# Reshaping a helical minibinder against an alcohol dehydrogenase

The surface this binder covers is mostly loop: the target's extended N-terminal segment and the strand that follows it, a few central loops, and a C-terminal tail rich in hydrophobic side chains. The target is an alcohol dehydrogenase from unclassified Atribacterota, possibly just one domain of it, and the binder has 83 residues in four helices. All structures and binding effects here are computed estimates that experiments would have to confirm.

Target sequence: MEINLNFTIFIPSKIMVGNNAIENIGEEATKFGASKVLIITDVGIVKSGIMDKVRRILENRNLKVGVFEGVEPEPHTRVVYDCIKEMEGENYDLLVGIGGGSSIDVTKAVSVLVTNKGKLDDYYGFDKVKKPGLKKIQIPTTAGTGSEVTNVSVLIDENEEKVVIYSPYLYADLAIVVRILGKLFFKEIKI

Starting binder: SPKQDMIANQIINALIVQLARHSDEEEIDPEKAKDIIEELIKEDPEFARLLKEAIKNPDGEDFEDIMEKIFDILYKQYEKENQ

In silico complex, binder last:
Amino acid sequence: MEINLNFTIFIPSKIMVGNNAIENIGEEATKFGASKVLIITDVGIVKSGIMDKVRRILENRNLKVGVFEGVEPEPHTRVVYDCIKEMEGENYDLLVGIGGGSSIDVTKAVSVLVTNKGKLDDYYGFDKVKKPGLKKIQIPTTAGTGSEVTNVSVLIDENEEKVVIYSPYLYADLAIVVRILGKLFFKEIKI
Amino acid sequence: SPKQDMIANQIINALIVQLARHSDEEEIDPEKAKDIIEELIKEDPEFARLLKEAIKNPDGEDFEDIMEKIFDILYKQYEKENQ
């Protein structure tokens, strides 16, 4: 099969780098015009203290902060719906995904489902998302495939089958990453 | 194809994030990185060849070695244009 390199490259708006880059999240959330932020993460990140640090920085900017810690190692679609159910009536206007690929992908799906409504399976496949999602800041805690800067969300459906949402609306508005010297991380590309 | 485009964008996004993680800069301009990648696709036959191979076989045993070669070319060009 011949590979054609004539394609559109989509990229995130902003990438901040450094071991202390997370300290800037409050100022950046304020620049987005945020007033109520939802952190989407897992219990491991909560136990590590990273979530509490992020919450404190945001609250010091007088932002209201909620936390959804129900992300699991496998990013099941039910977790997306659980998160959205907790958001009902709360008027969250910014998402912050913290963790590995699962937390990042769940945040992407929540972002677009909140604004586009309907069911997740309406959006499986290529370019099915019709309008922008909630703004989102992504904070990866693992070196991986760069899911924090991609336009792909990979989830596991109710039948334990992999499903994929591909859309330019999935890009983070800001990615905050740590600096890594020496070793490159090019994990298996998700289909 | 949409699938090839998805794979290609994931590869390019991975390259950009690795560029950011290895940069001295506190903020990477993704547009500049994108422009450099687009120029390399057009002007550097080795870069284009390696990128095509990575897109063709993203689950291949040599994928990481191919990606490292692609990154080395990108990094050198990025550093050159930042001087």
């Amino acid at each position: 099969m011949e590979i054609n390199l004539n394609f559109t490259i989509f990229i995130p708006s902003k990438i901040m780098v450094g071991n202390n880059a997370i300290e800037n999240i409050g100022e950046e959330a304020t620049k987005f015009g945020a007033s109520k932020v939802l952190i989407i993460t897992d219990v491991g990140i909560v136990k590590s203290g990273i979530m509490d640090k992020v919450r404190r920085i945001l609250e010091n900017r007088n932002l209201k902060v909620g936390v959804f810690e129900g992300v699991e190692p496998e990013p099941h679609t039910r977790v997306v719906y659980d998160c959205i159910k907790e958001m009902e009536g709360e008027n969250y206007d910014l998402l912050v995904g913290i963790g590995g690929g699962s937390s990042i992908d769940v945040t992407k799906a929540v972002s677009v489902l909140v604004t586009n409504k309907g069911k997740l399976d309406d959006y499986y496949g290529f370019d099915k998302v019709k309008k922008p999602g909630l703004k989102k800041i992504q904070i990866p805690t693992t070196a991986g495939t760069g899911s924090e800067v991609t336009n792909v969300s990979v989830l596991i459906d109710e039948n334990e089958e992999k499903v994929v949402i591909y859309s330019p609306y999935l890009y983070a508005d800001l990615a905050i990453v740590v600096r890594i010297l020496g070793k490159l991380f090019f994990k298996e590309i998700k289909i | 194809s949409p699938k090839q485009d998805m794979i290609a964008n994931q590869i390019i996004n991975a390259l950009i994030v690795q560029l950011a993680r290895h940069s001295d800069e506190e903020e990477i301009d993704p547009e500049k990185a994108k422009d450099i990648i687009e120029e390399l696709i057009k002007e550097d036959p080795e870069f284009a060849r390696l990128l095509k191979e990575a897109i063709k076989n993203p689950d291949g045993e040599d994928f990481e070695d191919i990606m490292e070669k692609i990154f080395d070319i990108l990094y050198k060009q990025y550093e050159k244009e930042n001087q």

The binder's first helix runs through the middle of the site, and the loop after it pairs with the target's strand. Each round makes several swaps in the reference, the best design so far. Residues belong to the binder unless identified as the target's.

## Round 1: Q10->E + L15->I + A48->F

With these swaps in place, the binder is predicted to bind more loosely. In helix 1, Q10 lies against target V152, I189 and K190, hydrogen bonding to the K190 backbone, and L15 rests on target F186. A48, in helix 3, only grazes target L5. The variant has no reliable modelled pose, so we cannot separate the effects of new charge, branching and bulk. The starting design remains the reference.

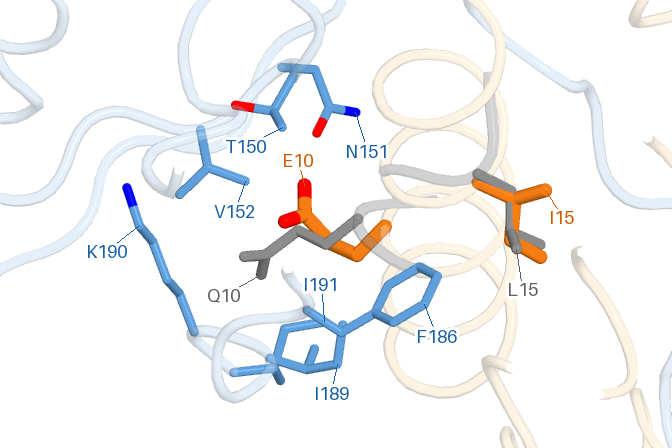
Q10->E and L15->I near target V152, F186, I189 and K190, with old side chains gray, new ones orange and target residues blue. Only one of the repeated predictions is pictured each time, with dashes for its possible hydrogen bonds; some don't hold up in repeat predictions, and the text doesn't count them.

## Round 2: K34->Q + F71->L

In this variant, predicted recognition of the target is poorer. K34 in helix 2 lies across target I9 and I11, while F71 in helix 4 covers target L184 and F186. Shortening these side chains could remove hydrophobic cover, but the variant's placement is too uncertain to tell. Neither swap is kept.

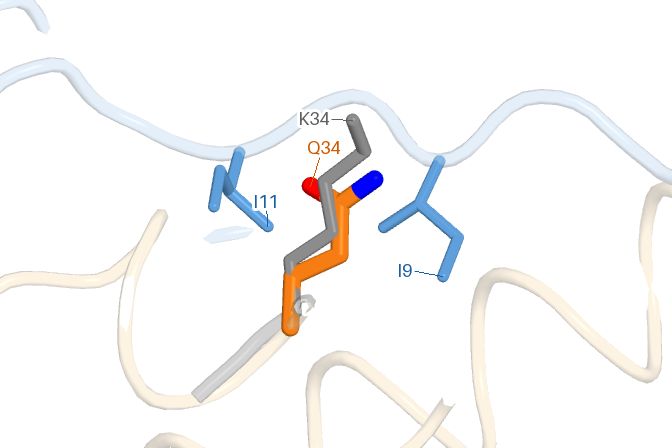
K34->Q beside target I9 and I11.

## Round 3: V17->L + H22->M

The bottom line on this helix 1 pair is improved predicted binding. Leucine keeps valine's contact with target V149 and also reaches target V177. M22 gives up the histidine's hydrogen bond to the target's I180 backbone and only brushes that loop. Elsewhere, N9 trades a hydrogen bond to the target's T8 backbone for one to target Y171. Better hydrophobic filling is a plausible reason, though neither swap is isolated. This becomes the reference.

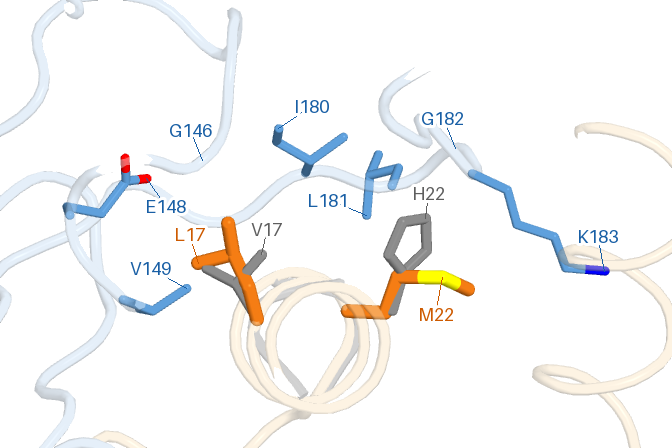
V17->L and H22->M near target V149 and I180 to K183.

## Round 4: P2->K + A14->Q

With both swaps made, the binder is expected to bind about as before. At the start of helix 1, lysine reaches target F126, where this reference's proline has no steady contact. Q14 rests on target F186 just as alanine does, and a salt bridge from D72 to target K183 disappears. The reference stays.

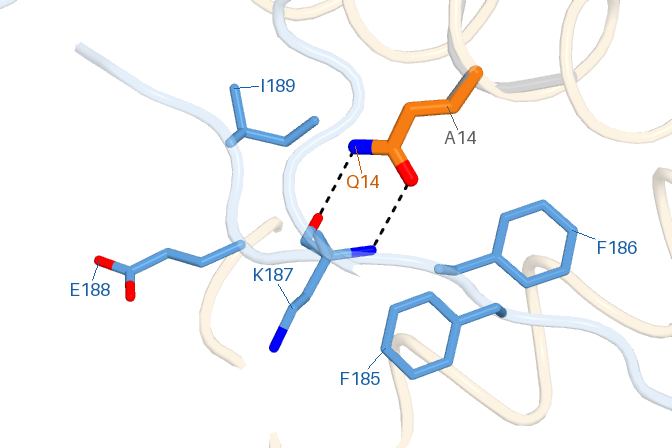
A14->Q beside target F185 to I189.

## Round 5: D5->Q + M6->A + A14->Q + I28->L

Recognition of the target is predicted to be better in this variant. Q14 now adds a hydrogen bond to the target's K187 backbone while still touching target F186. The other swaps keep their partners: Q5 lies on target F7, A6 on target F126 and Y166, and loop residue L28 pairs with the target's I15 backbone. Q18 also gains a hydrogen bond to the target's F185 backbone.

A firmer hold on the tail may explain the gain, but A14->Q was part of a neutral pair in round 4 and cannot take the credit alone. All four swaps carry forward.

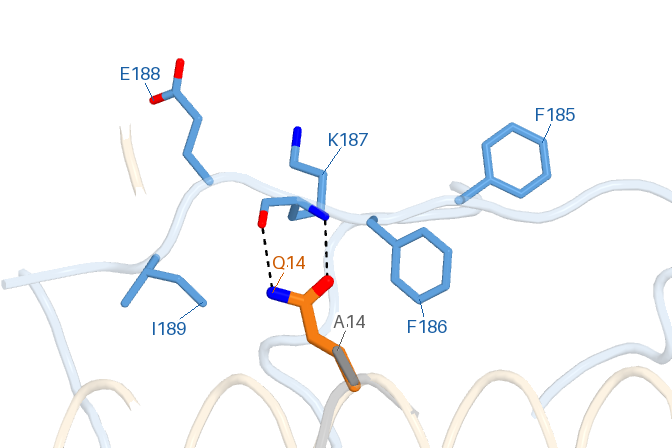
A14->Q with target F186, K187 and their neighbours.

## Round 6: N13->D + R21->Q

The net result is poorer predicted binding. D13, midway along helix 1, keeps asparagine's hydrogen bond to target Y171 but loses the one to the target's F10 backbone, and N9 lets go of target Y171. Near the helix's end, Q21 gives up arginine's salt bridge with target E148, instead touching target V177 and hydrogen bonding to the target's V178 backbone. Either swap could be responsible, and the reference is unchanged.

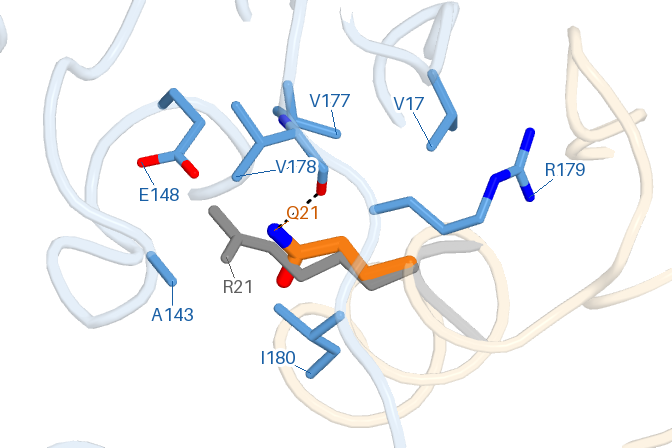
R21->Q among target E148 and V177 to I180.

## Round 7: N9->Q + E25->A

Once these swaps are made, the modelled binder holds the target more loosely. Yet Q9 keeps asparagine's hydrogen bonds to the target's F10 backbone and Y171, and A25, in the loop, keeps its main-chain bond to target R179. The contacts don't explain the loss, and both swaps are dropped.

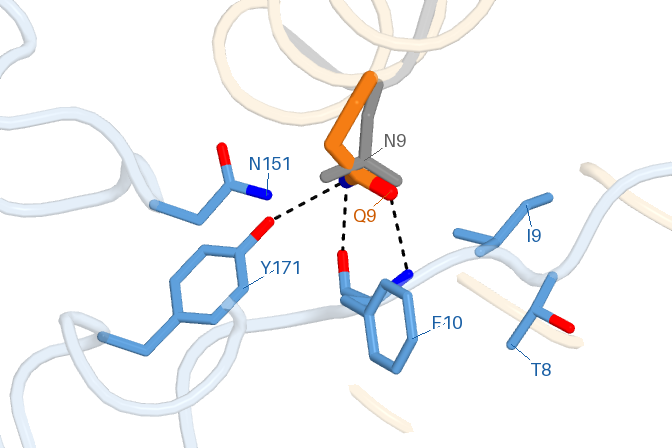
N9->Q beside target F10 and Y171.

## Round 8: N13->D + P30->V

Here, computed recognition of the target is poorer. V30, at the start of helix 2, touches target I11 and I15 where proline touches target I11 and P12. D13 again loses the bond to the target's F10 backbone, and N9 loses its hold on both target F10 and Y171. Suspicion falls on the aspartate, shared with round 6: unlike an amide, a carboxylate cannot donate a hydrogen bond to a backbone carbonyl. The reference stands.

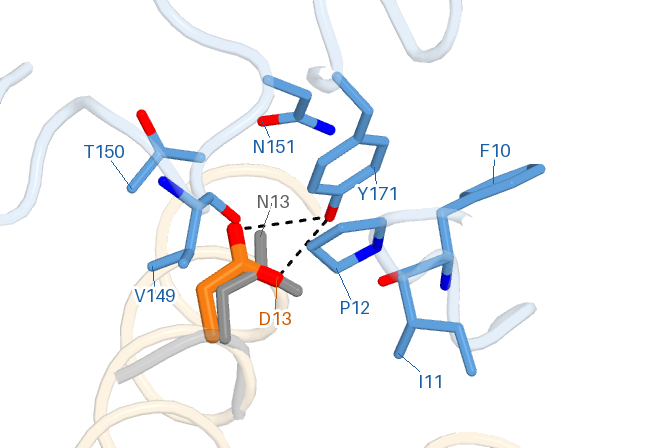
N13->D among target F10, V149, T150 and Y171.

## Round 9: A6->V + S23->D

The upshot is weaker predicted binding. V6 meets the same target rings as alanine, F126 and Y166, and D23 retains serine's main-chain bond to target R179, so the contacts offer no explanation. Valine and aspartate are both mediocre helix formers, which might matter in helix 1. Neither is kept.

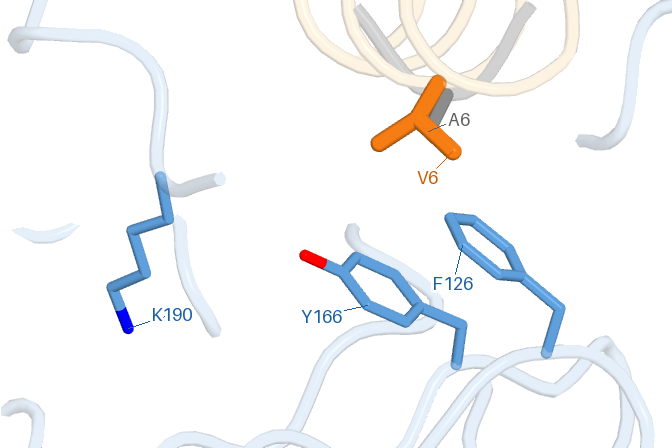
A6->V against target F126 and Y166.

## Round 10: Q14->E + D24->I + E68->R

With this trio in place, the binder is predicted to bind far more loosely. In the reference, Q14 lies on target F186 and bonds to the target's K187 backbone, E68 in helix 4 lies against target L184 and F186, and loop residue D24 just skims target R179. Two of the swaps thus alter charge against the tail, but without a trustworthy pose the cause remains open. The variant is set aside.

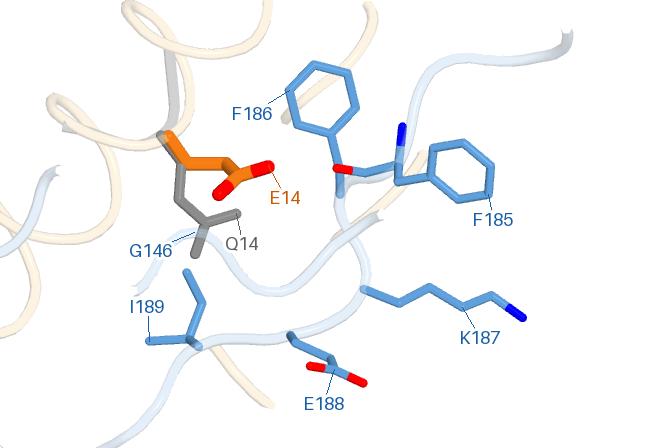
Q14->E near target F186 and K187.

## Round 11: A6->M + A8->W

In this variant, recognition is expected to be poorer. M6 has the same partners as alanine. Tryptophan spreads beyond target F7 to target L5 and I9 and hydrogen bonds to the target's T8 backbone, but its neighbour N9 loses its bonds to target F10 and Y171. The large ring may gain its contacts by disturbing that polar fit. Both alanines stay.

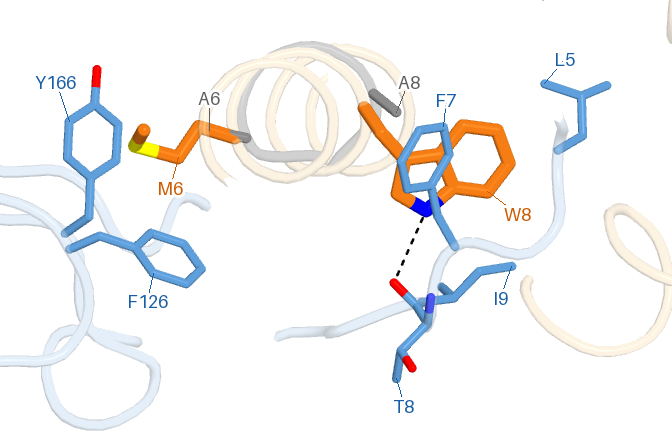
A8->W and A6->M with target L5, F7, I9, F126 and Y166.

## Round 12: N13->V + P30->M

The bottom line is much poorer predicted binding. V13 still sits against target V149, T150 and Y171 and adds target I11, but it forfeits asparagine's hydrogen bonds to target F10 and Y171. M30 touches target I11 and I15, as valine did in round 8, while E31 slips off target I11. The likeliest reading is that hydrophobic contact cannot replace the amide at 13, though M30 may contribute. The reference holds.

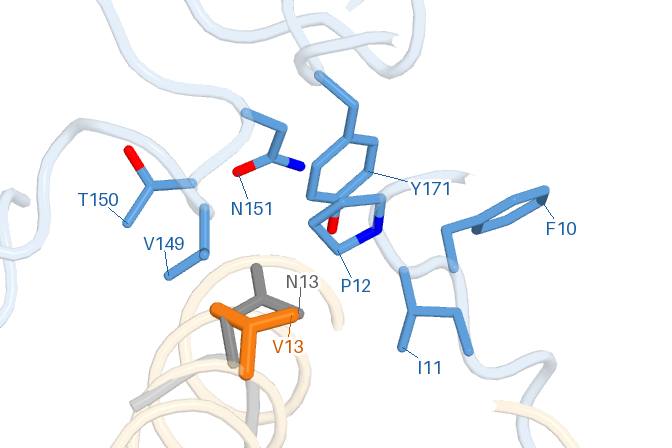
N13->V surrounded by target F10, I11, V149, T150 and Y171.

## Round 13: P2->K + R21->Q + P30->V

With these swaps made, the binder is predicted to bind more tightly. K2 keeps this reference's contact with target F126 and adds a salt bridge to target D127. Q21 again exchanges the target's E148 for V177 and the V178 backbone, and V30 bridges target I11 and I15.

Both R21->Q and P30->V fared worse alongside N13->D, which strengthens the case against that aspartate and suggests the arginine's salt bridge is dispensable. The three swaps share the credit and enter the reference together.

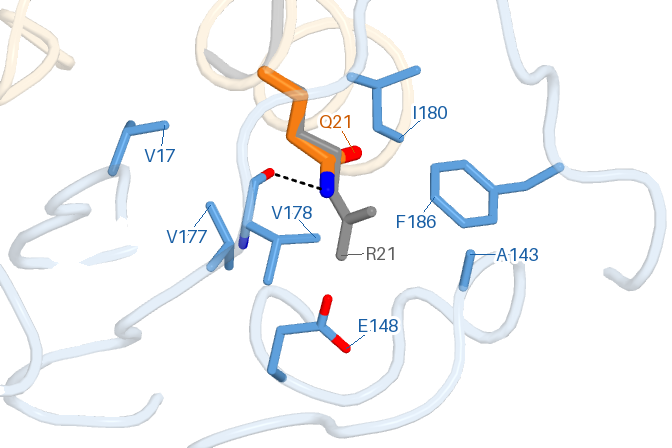
R21->Q with target E148, V177, V178 and I180.

## Round 14: L17->K + E31->K + L51->F + K52->G

Modelled recognition of the target is poorer in this variant. K17 forms a salt bridge with target E148 but loses leucine's contacts with target V177 and F186. In helix 3, G52 gives up a salt bridge to target E2 and packing against target I3 and L5. K31 still only grazes target I11, and F51 stays on target L5. Lost hydrophobic contact, perhaps with a glycine-weakened helix, could outweigh the new charge pair. None of the swaps is kept.

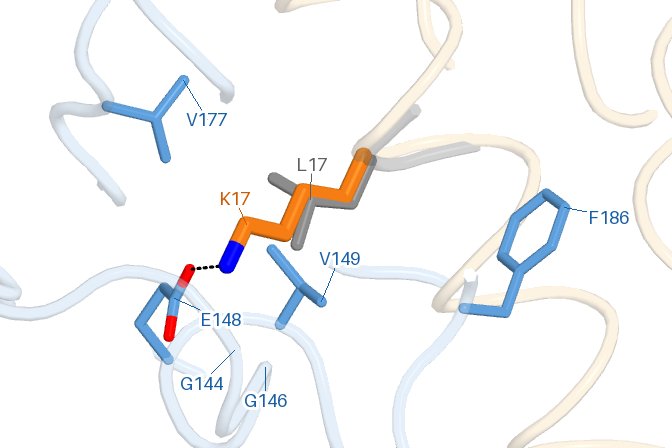
L17->K among target E148, V149, V177 and F186.

## Round 15: D24->G + E27->V

The net effect of these loop swaps is improved predicted binding. Their own partners are unchanged: G24 skims target R179, and V27 lies on target K14 and M16. Nearby, A20 gains target I15 and Q21 engages target R179, while L17 and Q21 both leave target V177. Glycine may ease the turn out of helix 1, and valine suits a strand-like backbone, so the benefit may lie in loop shape. Both swaps carry forward.

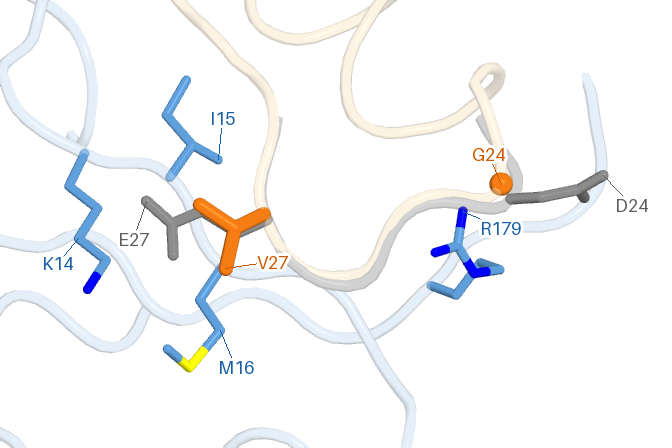
E27->V and D24->G beside target K14, I15, M16 and R179.

## The resulting design

The round 15 variant is the best overall, with a confidently modelled interface and far better predicted binding than the start. It carries P2->K + D5->Q + M6->A + A14->Q + V17->L + R21->Q + H22->M + D24->G + E27->V + I28->L + P30->V.

Final binder: SKKQQAIANQIINQLILQLAQMSGEEVLDVEKAKDIIEELIKEDPEFARLLKEAIKNPDGEDFEDIMEKIFDILYKQYEKENQ

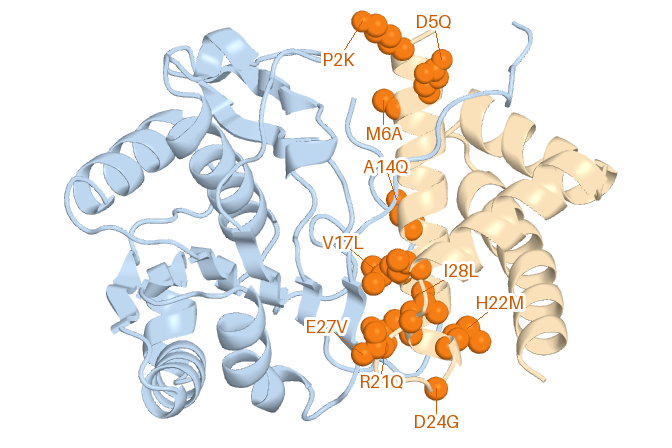
The whole final complex, with the target pale blue, the binder pale orange and side chains that differ from the start as orange spheres.

## What this target wants

The predictions favor a first helix that presents amides to the target's exposed backbone. N9 and N13 hydrogen bond to the target's F10 main chain and Y171, while Q10, Q18 and Q21 bind main chain along its tail. Asparagine at 13 has the strongest support, since every variant replacing it fares worse.

Around these, the models favor moderate hydrophobic contact: alanines at 6 and 8 against the target's aromatic rings, leucine at 17 on target V149, and valine at 30 on target I11 and I15. Helices 2 and 3 cover the target's I3, L5 and I9, and helix 4 covers its L184, F186 and I189. The loop should keep positions 26 and 28 paired with the target's strand, and does well with glycine at 24 and valine at 27. Lysine at 2 can reach target D127.

The predictions argue against acids in place of the amides at 10, 13 and 14, extra bulk at 6 and 8, and lysine at 17, although each was tried only alongside other swaps. Added contacts or salt bridges are not enough on their own: the favored designs keep the N9 and N13 hydrogen bonds and the hydrophobic cover around them.